Mutating a minibinder against a Lentilactobacillus hydrolase

The target was a haloacid dehalogenase-like hydrolase from Lentilactobacillus, possibly just one domain of the full protein. The site lay along a strand near its N-terminus and took in the neighboring loops and helices.

Target sequence: MINQLFWDFDGTLFDTYPMMIAAFKRALLKMAIDEVAIDEHDIYVTMRQHDVGTAIQKAAAFYGIDEQTLRRLNKKYQVEMVEAAKPFDGVAEVLAFVKKMSGSHYLLTHRDNQAKRLLQKFDLLKYFSDFVTSDQEFPRKPNPASINWLIEKIMLIVRQPL

Starting 70-residue minibinder: MRRYILRIGGNLKALALFLPALARLQERARRRGEPIDIRRLAAEAAREVERRVRRAPDDEFYVRVYPVDN

Folding the sequences together gives this model.
Amino acid sequence: MINQLFWDFDGTLFDTYPMMIAAFKRALLKMAIDEVAIDEHDIYVTMRQHDVGTAIQKAAAFYGIDEQTLRRLNKKYQVEMVEAAKPFDGVAEVLAFVKKMSGSHYLLTHRDNQAKRLLQKFDLLKYFSDFVTSDQEFPRKPNPASINWLIEKIMLIVRQPL
Amino acid sequence: MRRYILRIGGNLKALALFLPALARLQERARRRGEPIDIRRLAAEAAREVERRVRRAPDDEFYVRVYPVDN
Repeated sequence: MINQLFWDFDGTLFDTYPMMIAAFKRALLKMAIDEVAIDEHDIYVTMRQHDVGTAIQKAAAFYGIDEQTLRRLNKKYQVEMVEAAKPFDGVAEVLAFVKKMSGSHYLLTHRDNQAKRLLQKFDLLKYFSDFVTSDQEFPRKPNPASINWLIEKIMLIVRQPL
Repeated sequence: MRRYILRIGGNLKALALFLPALARLQERARRRGEPIDIRRLAAEAAREVERRVRRAPDDEFYVRVYPVDN
């Protein structure tokens, strides 16, 4: 019925944004930005509505600091702090429902092997047929060339106002 | 047999309502002998969820549909 689901990881399967914001804040503090000058809500909104790269560019311009240094520090602290992230309640039930309905699961994320480790840690990796990331080669198992070609397309946010 | 890719993300509680709604709509179309237009059914499922979930932007979810048949 539902054939193939390509899941976003951050803020969908795992509650990673608190750790992502904390890592970003830690990077700014390391670059001598005062804590009181850091707007965590604005960081969150920027990351959620756009991406981490946009948040880096915005903060570097706003604080007048080196963008590449901020990017490097944020990546370092994000790897460290996201390791503590947990899945949202009900993830396993949703994944099991789709599998019961003959659907298959794939992970579509900008994260590297950390997402795989976290899924394994919580016994969720078993629900996934394969991993597809922006940093990886085509998946080898189901139709990798057509899937990778589709993955290079831009993700769109669908709003359904009534 | 047609297959679809659904690229999904956002609020899990909303997706937990959306996926069963989509499954019901697909089964209804199948039983009626109607063509499966997954984009239309996904939009209908999303409207059903939106009527039940009236939350801030953090409650938003997204679905993008791609056909895979070659």

In the starting model, the binder's first strand paired with target Gln4, Phe6 and Asp8 through backbone hydrogen bonds, while its first helix lay against target Trp7, Val91 and Phe97. However plausible they look, all structures and binding effects here were computed, not measured. Each design was compared with the parent, meaning the best design up to that point, and every mutation was in the binder.

1. With Ile8 changed to Leu, the predicted verdict for binding was no change. Both residues, in the first strand, rested against target Leu5 and Trp7 and made backbone hydrogen bonds to Phe6 and Asp8. The binder shifted, its Arg7 gaining a salt bridge to target Asp8 and its Ile5 losing target Gln4. Either hydrophobic isomer seemed to fit, and the parent stayed.

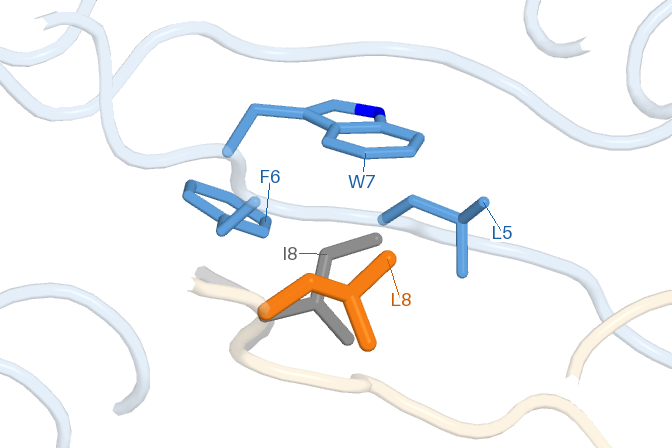
Ile8 to Leu beside target Leu5, Phe6 and Trp7, with the old side chain gray, the new one orange and target residues blue. Throughout, dashed lines are the polar contacts of just the one model drawn; the discussion ignores those that don't recur across predictions.

2. For Arg3 to Asn, Arg51 to Trp and Val63 to Ile, the computed effect on binding was strongly unfavorable. No reliable complex emerged. Arg3, just before the first strand, had only grazed target Asn3 and Gln4, while Arg51 in the second helix and Val63 in the second strand had no lasting target contact. The contacts did not explain the loss, and the set was dropped.

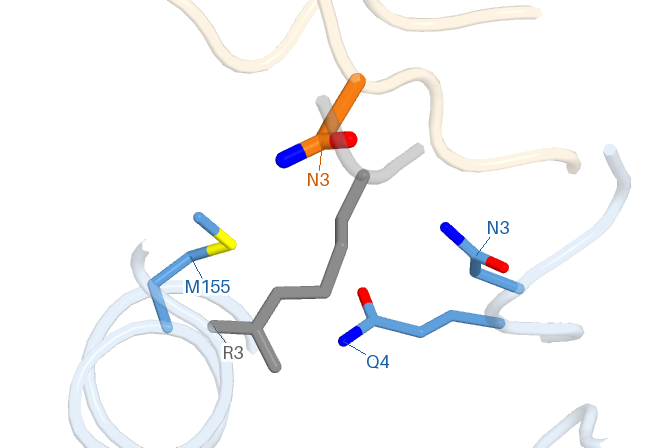
Arg3 to Asn near target Asn3, Gln4 and Met155.

3. Leu6 to Ala, Leu22 to Gly and Arg64 to Lys were flagged for a possible large loss of predicted affinity. The binder could not be placed with confidence. Leu6 had covered target Leu5 from the paired strand, Leu22 in the first helix had met target Ile2, and Arg64 had no regular partner. Trimming the leucines removed hydrophobic surface, and glycine tends to destabilize helices, so either could have contributed. None was kept.

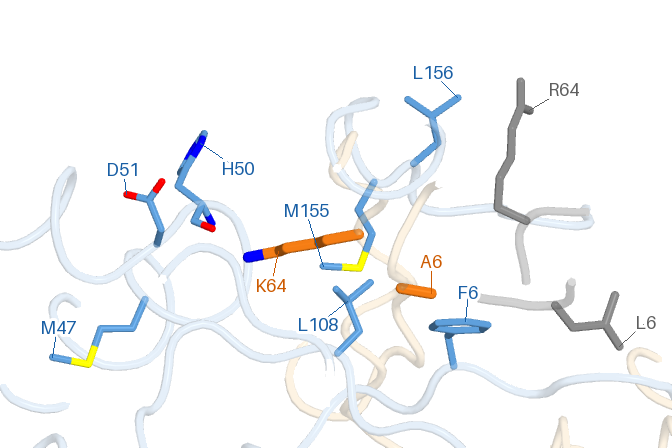
Leu6 to Ala and Arg64 to Lys overlaid on the parent's pose, with target residues including Phe6, Leu108 and Met155.

4. In this binder, Arg3 to Leu, Leu6 to Tyr and Ile8 to Val sharply reduced predicted binding. The pose was different: Leu3 took over Leu6's backbone bonds to target Gln4 and Phe6, along with its contact with Leu5. Tyr6 ended up against target Asp8, hydrogen bonded to the Arg48 backbone, while Val8 left Leu5 and Trp7 and only brushed Arg48. The strand had apparently slipped out of register, and the parent was retained.

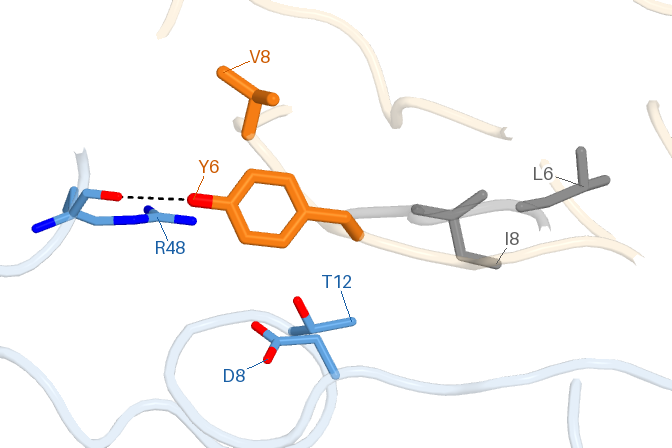
Leu6 to Tyr and Ile8 to Val near target Asp8, Thr12 and Arg48, with the old binder overlaid on the new pose.

5. Phe61 to Asn was predicted to weaken binding to the target greatly. It gave no dependable pose, although Phe61, in the second strand, had made no persistent target contact. Perhaps the aromatic ring supported the binder's own fold in a way that a small polar amide could not. Phe61 stayed.

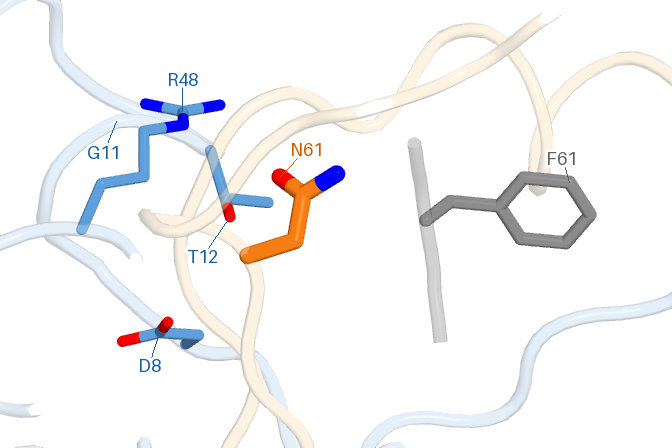
Phe61 to Asn overlaid on the parent's pose, with target Asp8, Gly11, Thr12 and Arg48.

6. When Arg7 was changed to Ile, the predicted verdict was improvement. This first-strand side chain went from touching target Leu108 to touching Ile154. The pose shifted, and binder Ile5 traded target Gln4 for Val158, binder Tyr66 reached Ile151, and binder Asp58 formed a salt bridge with Arg48. An uncharged, beta-branched residue probably suited both the strand and this hydrophobic patch better than a long, charged one. This became the parent.

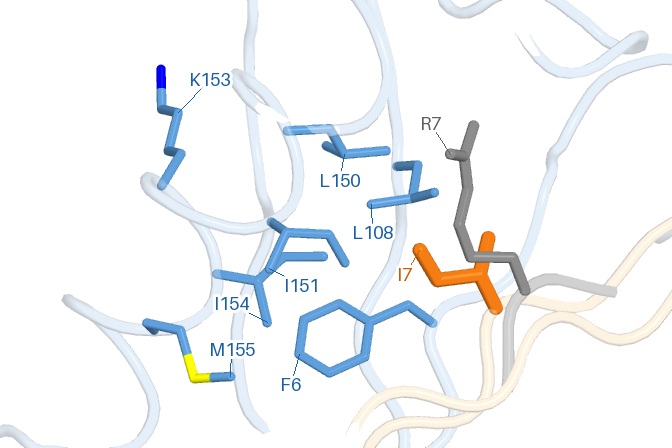
Arg7 to Ile among target residues including Phe6, Leu108 and Ile154.

7. Gly10 to Asp came out as very unfavorable for modelled binding. No trustworthy pose was found. Gly10, in the loop after the first strand, had hydrogen bonded through its backbone to target Thr12. A side chain there may have crowded the turn, and a negative charge near target Asp8 could have added repulsion. The glycine was kept.

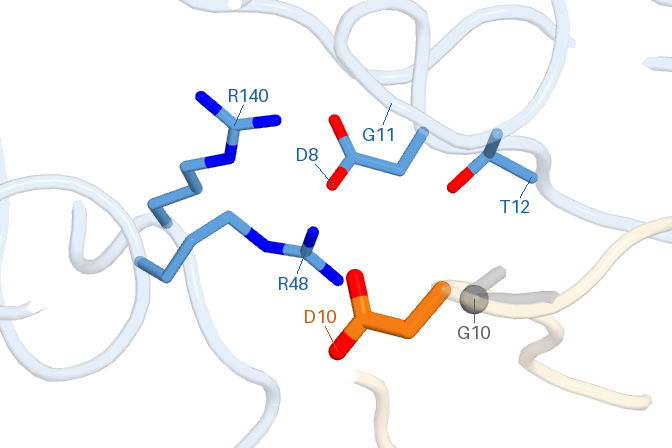
Gly10 to Asp near target Asp8, Gly11, Thr12, Arg48 and Arg140.

8. Ile7 to Thr, Leu12 to Ile and Ile38 to Leu looked like a possible no-op for predicted affinity. Thr7 lost Ile154 and only skimmed target Phe6 and Leu150. In the first helix, Ile12 kept target Trp7, Phe88 and Val91 while exchanging Gly90 for Val94. In the second helix, position 38 lost a faint contact with target Asn3. Threonine is also uncharged and beta-branched, which may explain its tolerance, though opposing effects could have cancelled. The parent stood.

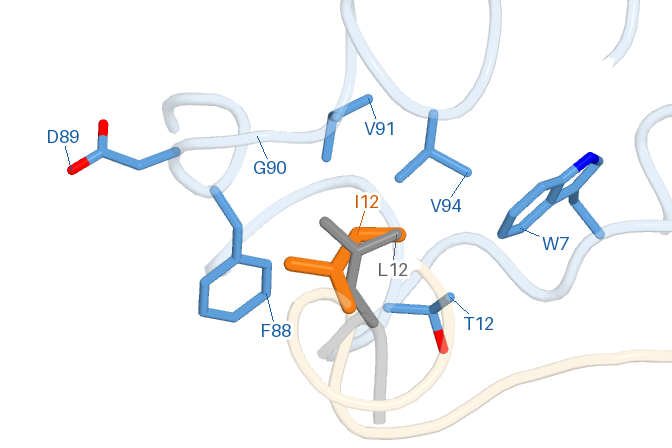
Leu12 to Ile among target residues including Trp7, Phe88, Val91 and Val94.

9. Together, Ile7 to Met, Leu15 to Phe and Pro67 to Phe cut predicted binding severely. The complex became too uncertain to interpret. Ile7 had lain against target Ile154, Leu15 in the first helix had lightly touched Trp7 and Thr12, and Pro67 in the second strand had grazed Met155. Lost beta-branching or crowding by the new rings were possible causes, but they could not be separated. All were discarded.

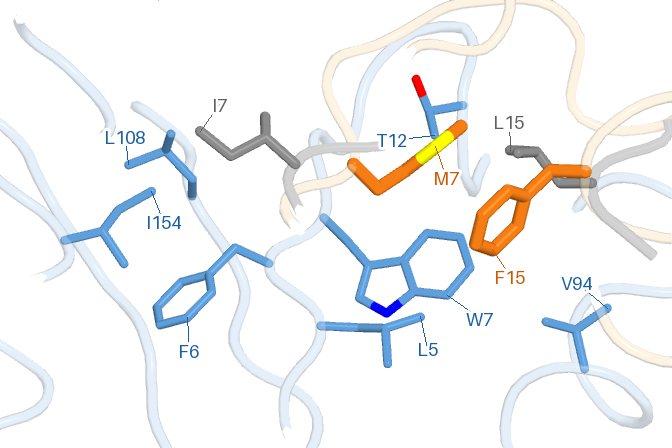
Ile7 to Met and Leu15 to Phe, with target residues including Trp7, Thr12 and Ile154.

10. Leu12 to Phe, Pro20 to Tyr and Asp58 to Glu strengthened modelled binding to the target. Phe12 kept target Trp7, Phe88, Gly90 and Val91 and added Val94. Farther along the helix, Tyr20 retained Phe97 and also reached Val94. Glu58, in a loop, gave up the aspartate's hydrogen bond to target Tyr44 and its backbone bond and salt bridge to Arg48. Fuller hydrophobic coverage plausibly outweighed those losses, although no mutation was isolated. All three entered the new parent.

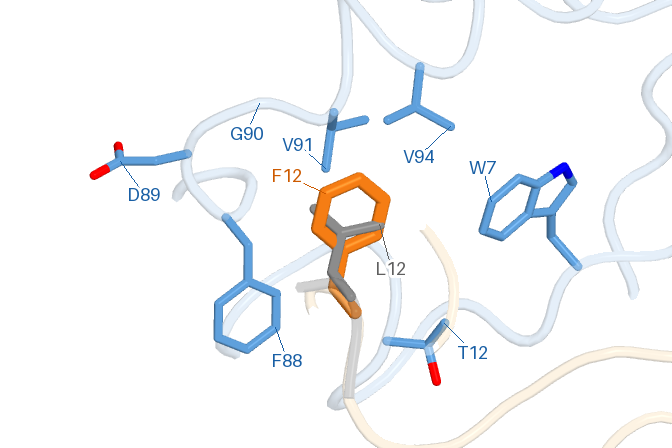
Leu12 to Phe among target residues including Trp7, Phe88, Val91 and Val94.

11. With Leu22 to Gln, Gln26 to Arg and Pro67 to Val introduced, the computed verdict was no change. In this parent, helix positions 22 and 26 lay only loosely against the target's N-terminus, and both replacements just brushed Asn3. Val67 lost a faint contact with target Met155. Binder Ile36 and Ile38 picked up target Met1, while binder Arg3 lost a hydrogen bond to the Val158 backbone. These looked like peripheral exchanges, and the parent remained.

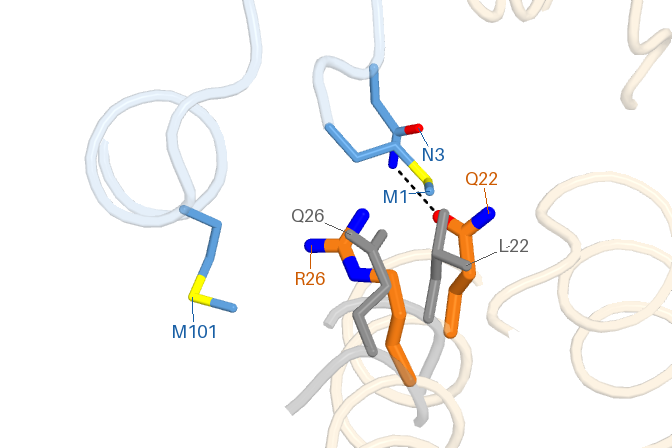
Gln26 to Arg and Leu22 to Gln near target Met1, Asn3 and Met101.

12. The predicted effect of Arg3 to Gln was essentially null. Arginine had touched target Ile2 and bonded to the Val158 backbone, whereas glutamine touched Asn3 and bonded to Gln4. Binder Leu22, Gln26 and Pro57 also gained contacts with target Ile2, Met1 and Gln49, respectively. One polar arrangement seemed as good as the other, so Arg3 stayed.

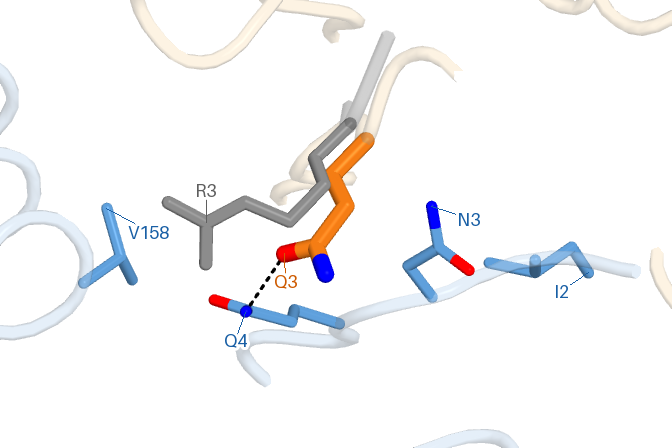
Arg3 to Gln beside target Ile2, Asn3, Gln4 and Val158.

13. Arg3 to Tyr, Gly10 to Ile and Gln26 to Gly raised a flag for a possible steep drop in computed affinity. No convincing pose remained. Positions 3 and 26 had accepted other substitutions, whereas the sole mutation in design 7 had been at Gly10. That made a bulky side chain beside target Thr12 the leading suspect, though glycine in the helix could also have hurt. The set was rejected.

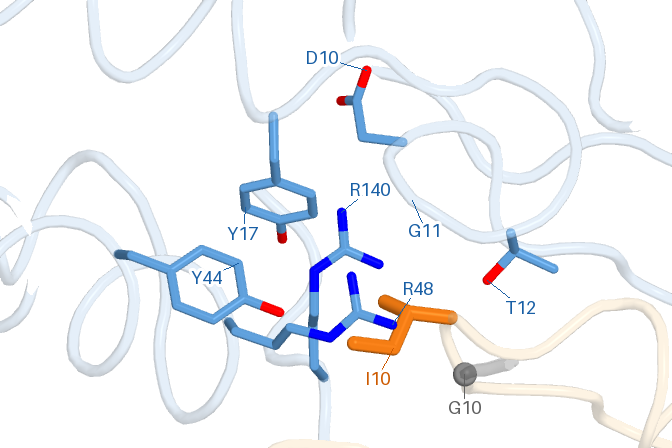
Gly10 to Ile overlaid on the parent's pose, with target residues including Gly11, Thr12 and Arg48.

14. In this binder, Asn11 to Gln did not appreciably alter predicted binding. This loop residue had only glanced off target Arg48, and the longer amide added an equally faint contact with Gly11. Neither appeared to engage the target much, and Asn11 was retained.

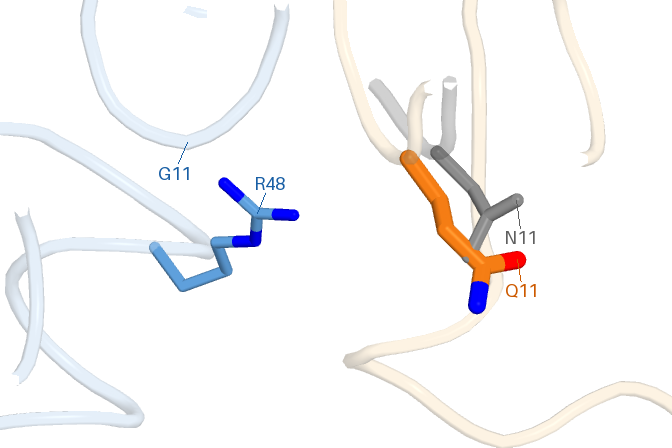
Asn11 to Gln near target Gly11 and Arg48.

15. Phe12 to Leu, Ala23 to Lys and Asp69 to Tyr were expected to weaken binding considerably. Leu12 held target Val91 and Val94 but lost Trp7, Phe88 and Gly90. Lys23 kept Phe97 and reached Met101, and Tyr69 preserved a backbone bond to Arg159. Binder Tyr20 lost target Val94, while binder Tyr4 and Pro57 gained Met1 and Arg48, respectively. Leucine had filled the pocket in earlier parents, so lysine on the hydrophobic helix face may have shared the blame. Nothing was carried forward.

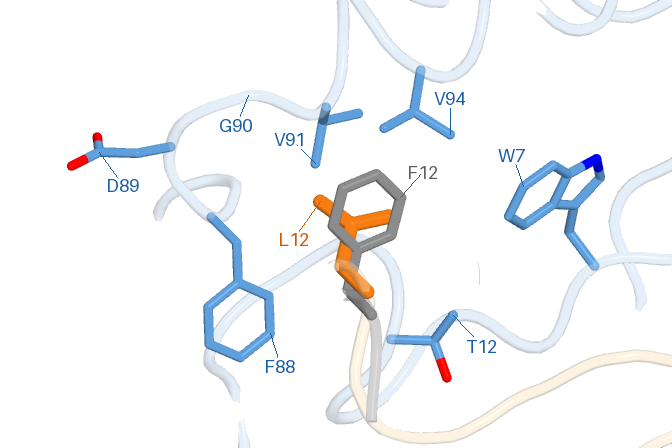
Phe12 to Leu among target residues including Trp7, Phe88, Val91 and Val94.

16. For Leu6 to Asn, Phe12 to Trp and Tyr66 to Trp, the modelled verdict was major impairment. The binder had no credible placement. Leu6 had met target Leu5, Phe12 had filled the pocket by Trp7, and Tyr66 in the second strand had rested on Ile147 and Ile151. Asparagine made a hydrophobic position polar, and either tryptophan may have been too large. The parent was unchanged.

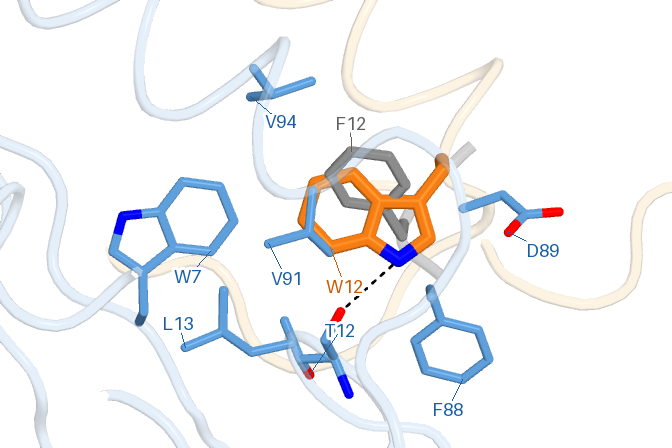
Phe12 to Trp among target residues including Trp7, Leu13, Phe88 and Val94.

17. Tyr20 to Asp had a roughly null effect on predicted binding. Aspartate lost the ring's contacts with target Val94 and Phe97, while binder Glu58 gained a backbone bond to Arg48. Tyr20 therefore looked dispensable, which pointed indirectly to Phe12 as the likelier contributor in design 10. The parent kept its tyrosine.

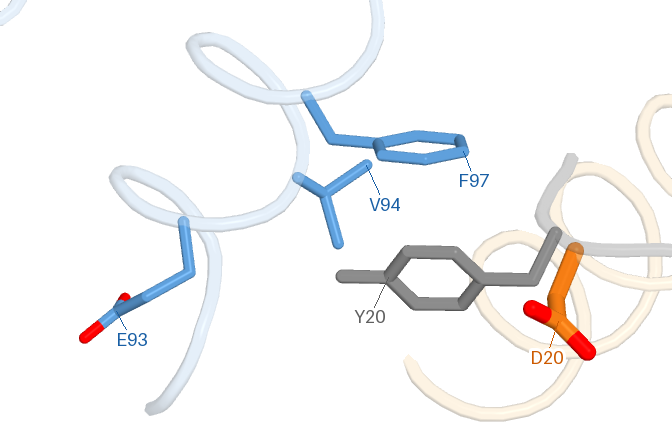
Tyr20 to Asp near target Glu93, Val94 and Phe97.

18. Ile8 to Leu, Ile38 to Met and Arg64 to Asn were flagged for a possible gain in predicted affinity. Leu8 kept the same strand contacts, and Met38 lightly touched target Met1 through Asn3. Asn64 settled against target Pro142, where arginine had hovered near Arg140 and Lys141, so the swap may have eased charge repulsion. Binder Met1, Phe12 and Ala23 gained target Met1, Leu13 and Ile2, respectively. Leu8 alone had been neutral in the starting binder, but the credit here could not be assigned. All three were kept.

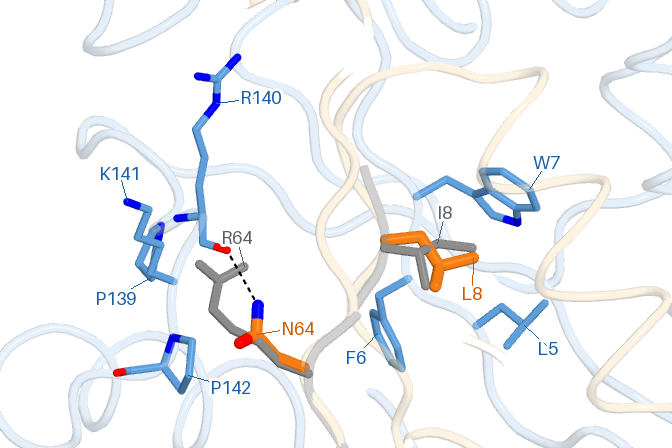
Ile8 to Leu and Arg64 to Asn, with target residues including Leu5, Trp7, Arg140 and Pro142.

Design 18 was the best overall, with a confidently modelled interface and far better predicted binding than the start.

Final sequence: MRRYILILGGNFKALALFLYALARLQERARRRGEPIDMRRLAAEAAREVERRVRRAPEDEFYVNVYPVDN

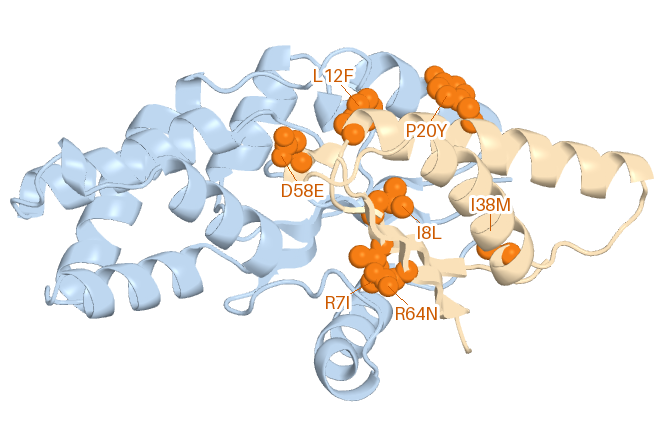
The final complex, with the target pale blue, the binder pale orange and side chains that differ from the start as orange spheres.

The predictions favored a binder whose residues 4, 6 and 8 paired in register with target Gln4, Phe6 and Asp8. They favored Leu at 6 and Leu or Ile at 8 over target Leu5 and Trp7, and an uncharged, beta-branched residue at 7, with Ile reaching target Ile154. Gly suited position 10 beside target Thr12, and a hydrophobe such as Phe suited position 12 among target Trp7, Phe88, Val91 and Val94. Positions 11 and 20 were more forgiving.

The clearest things to avoid were Asp at 10 and Asn at 61, even though Phe61 lacked a stable target contact. Less certainly, since they came in combinations, the predictions disfavored Ala, Asn or Tyr at 6, Trp at 12, Lys at 23 and glycine in the first helix.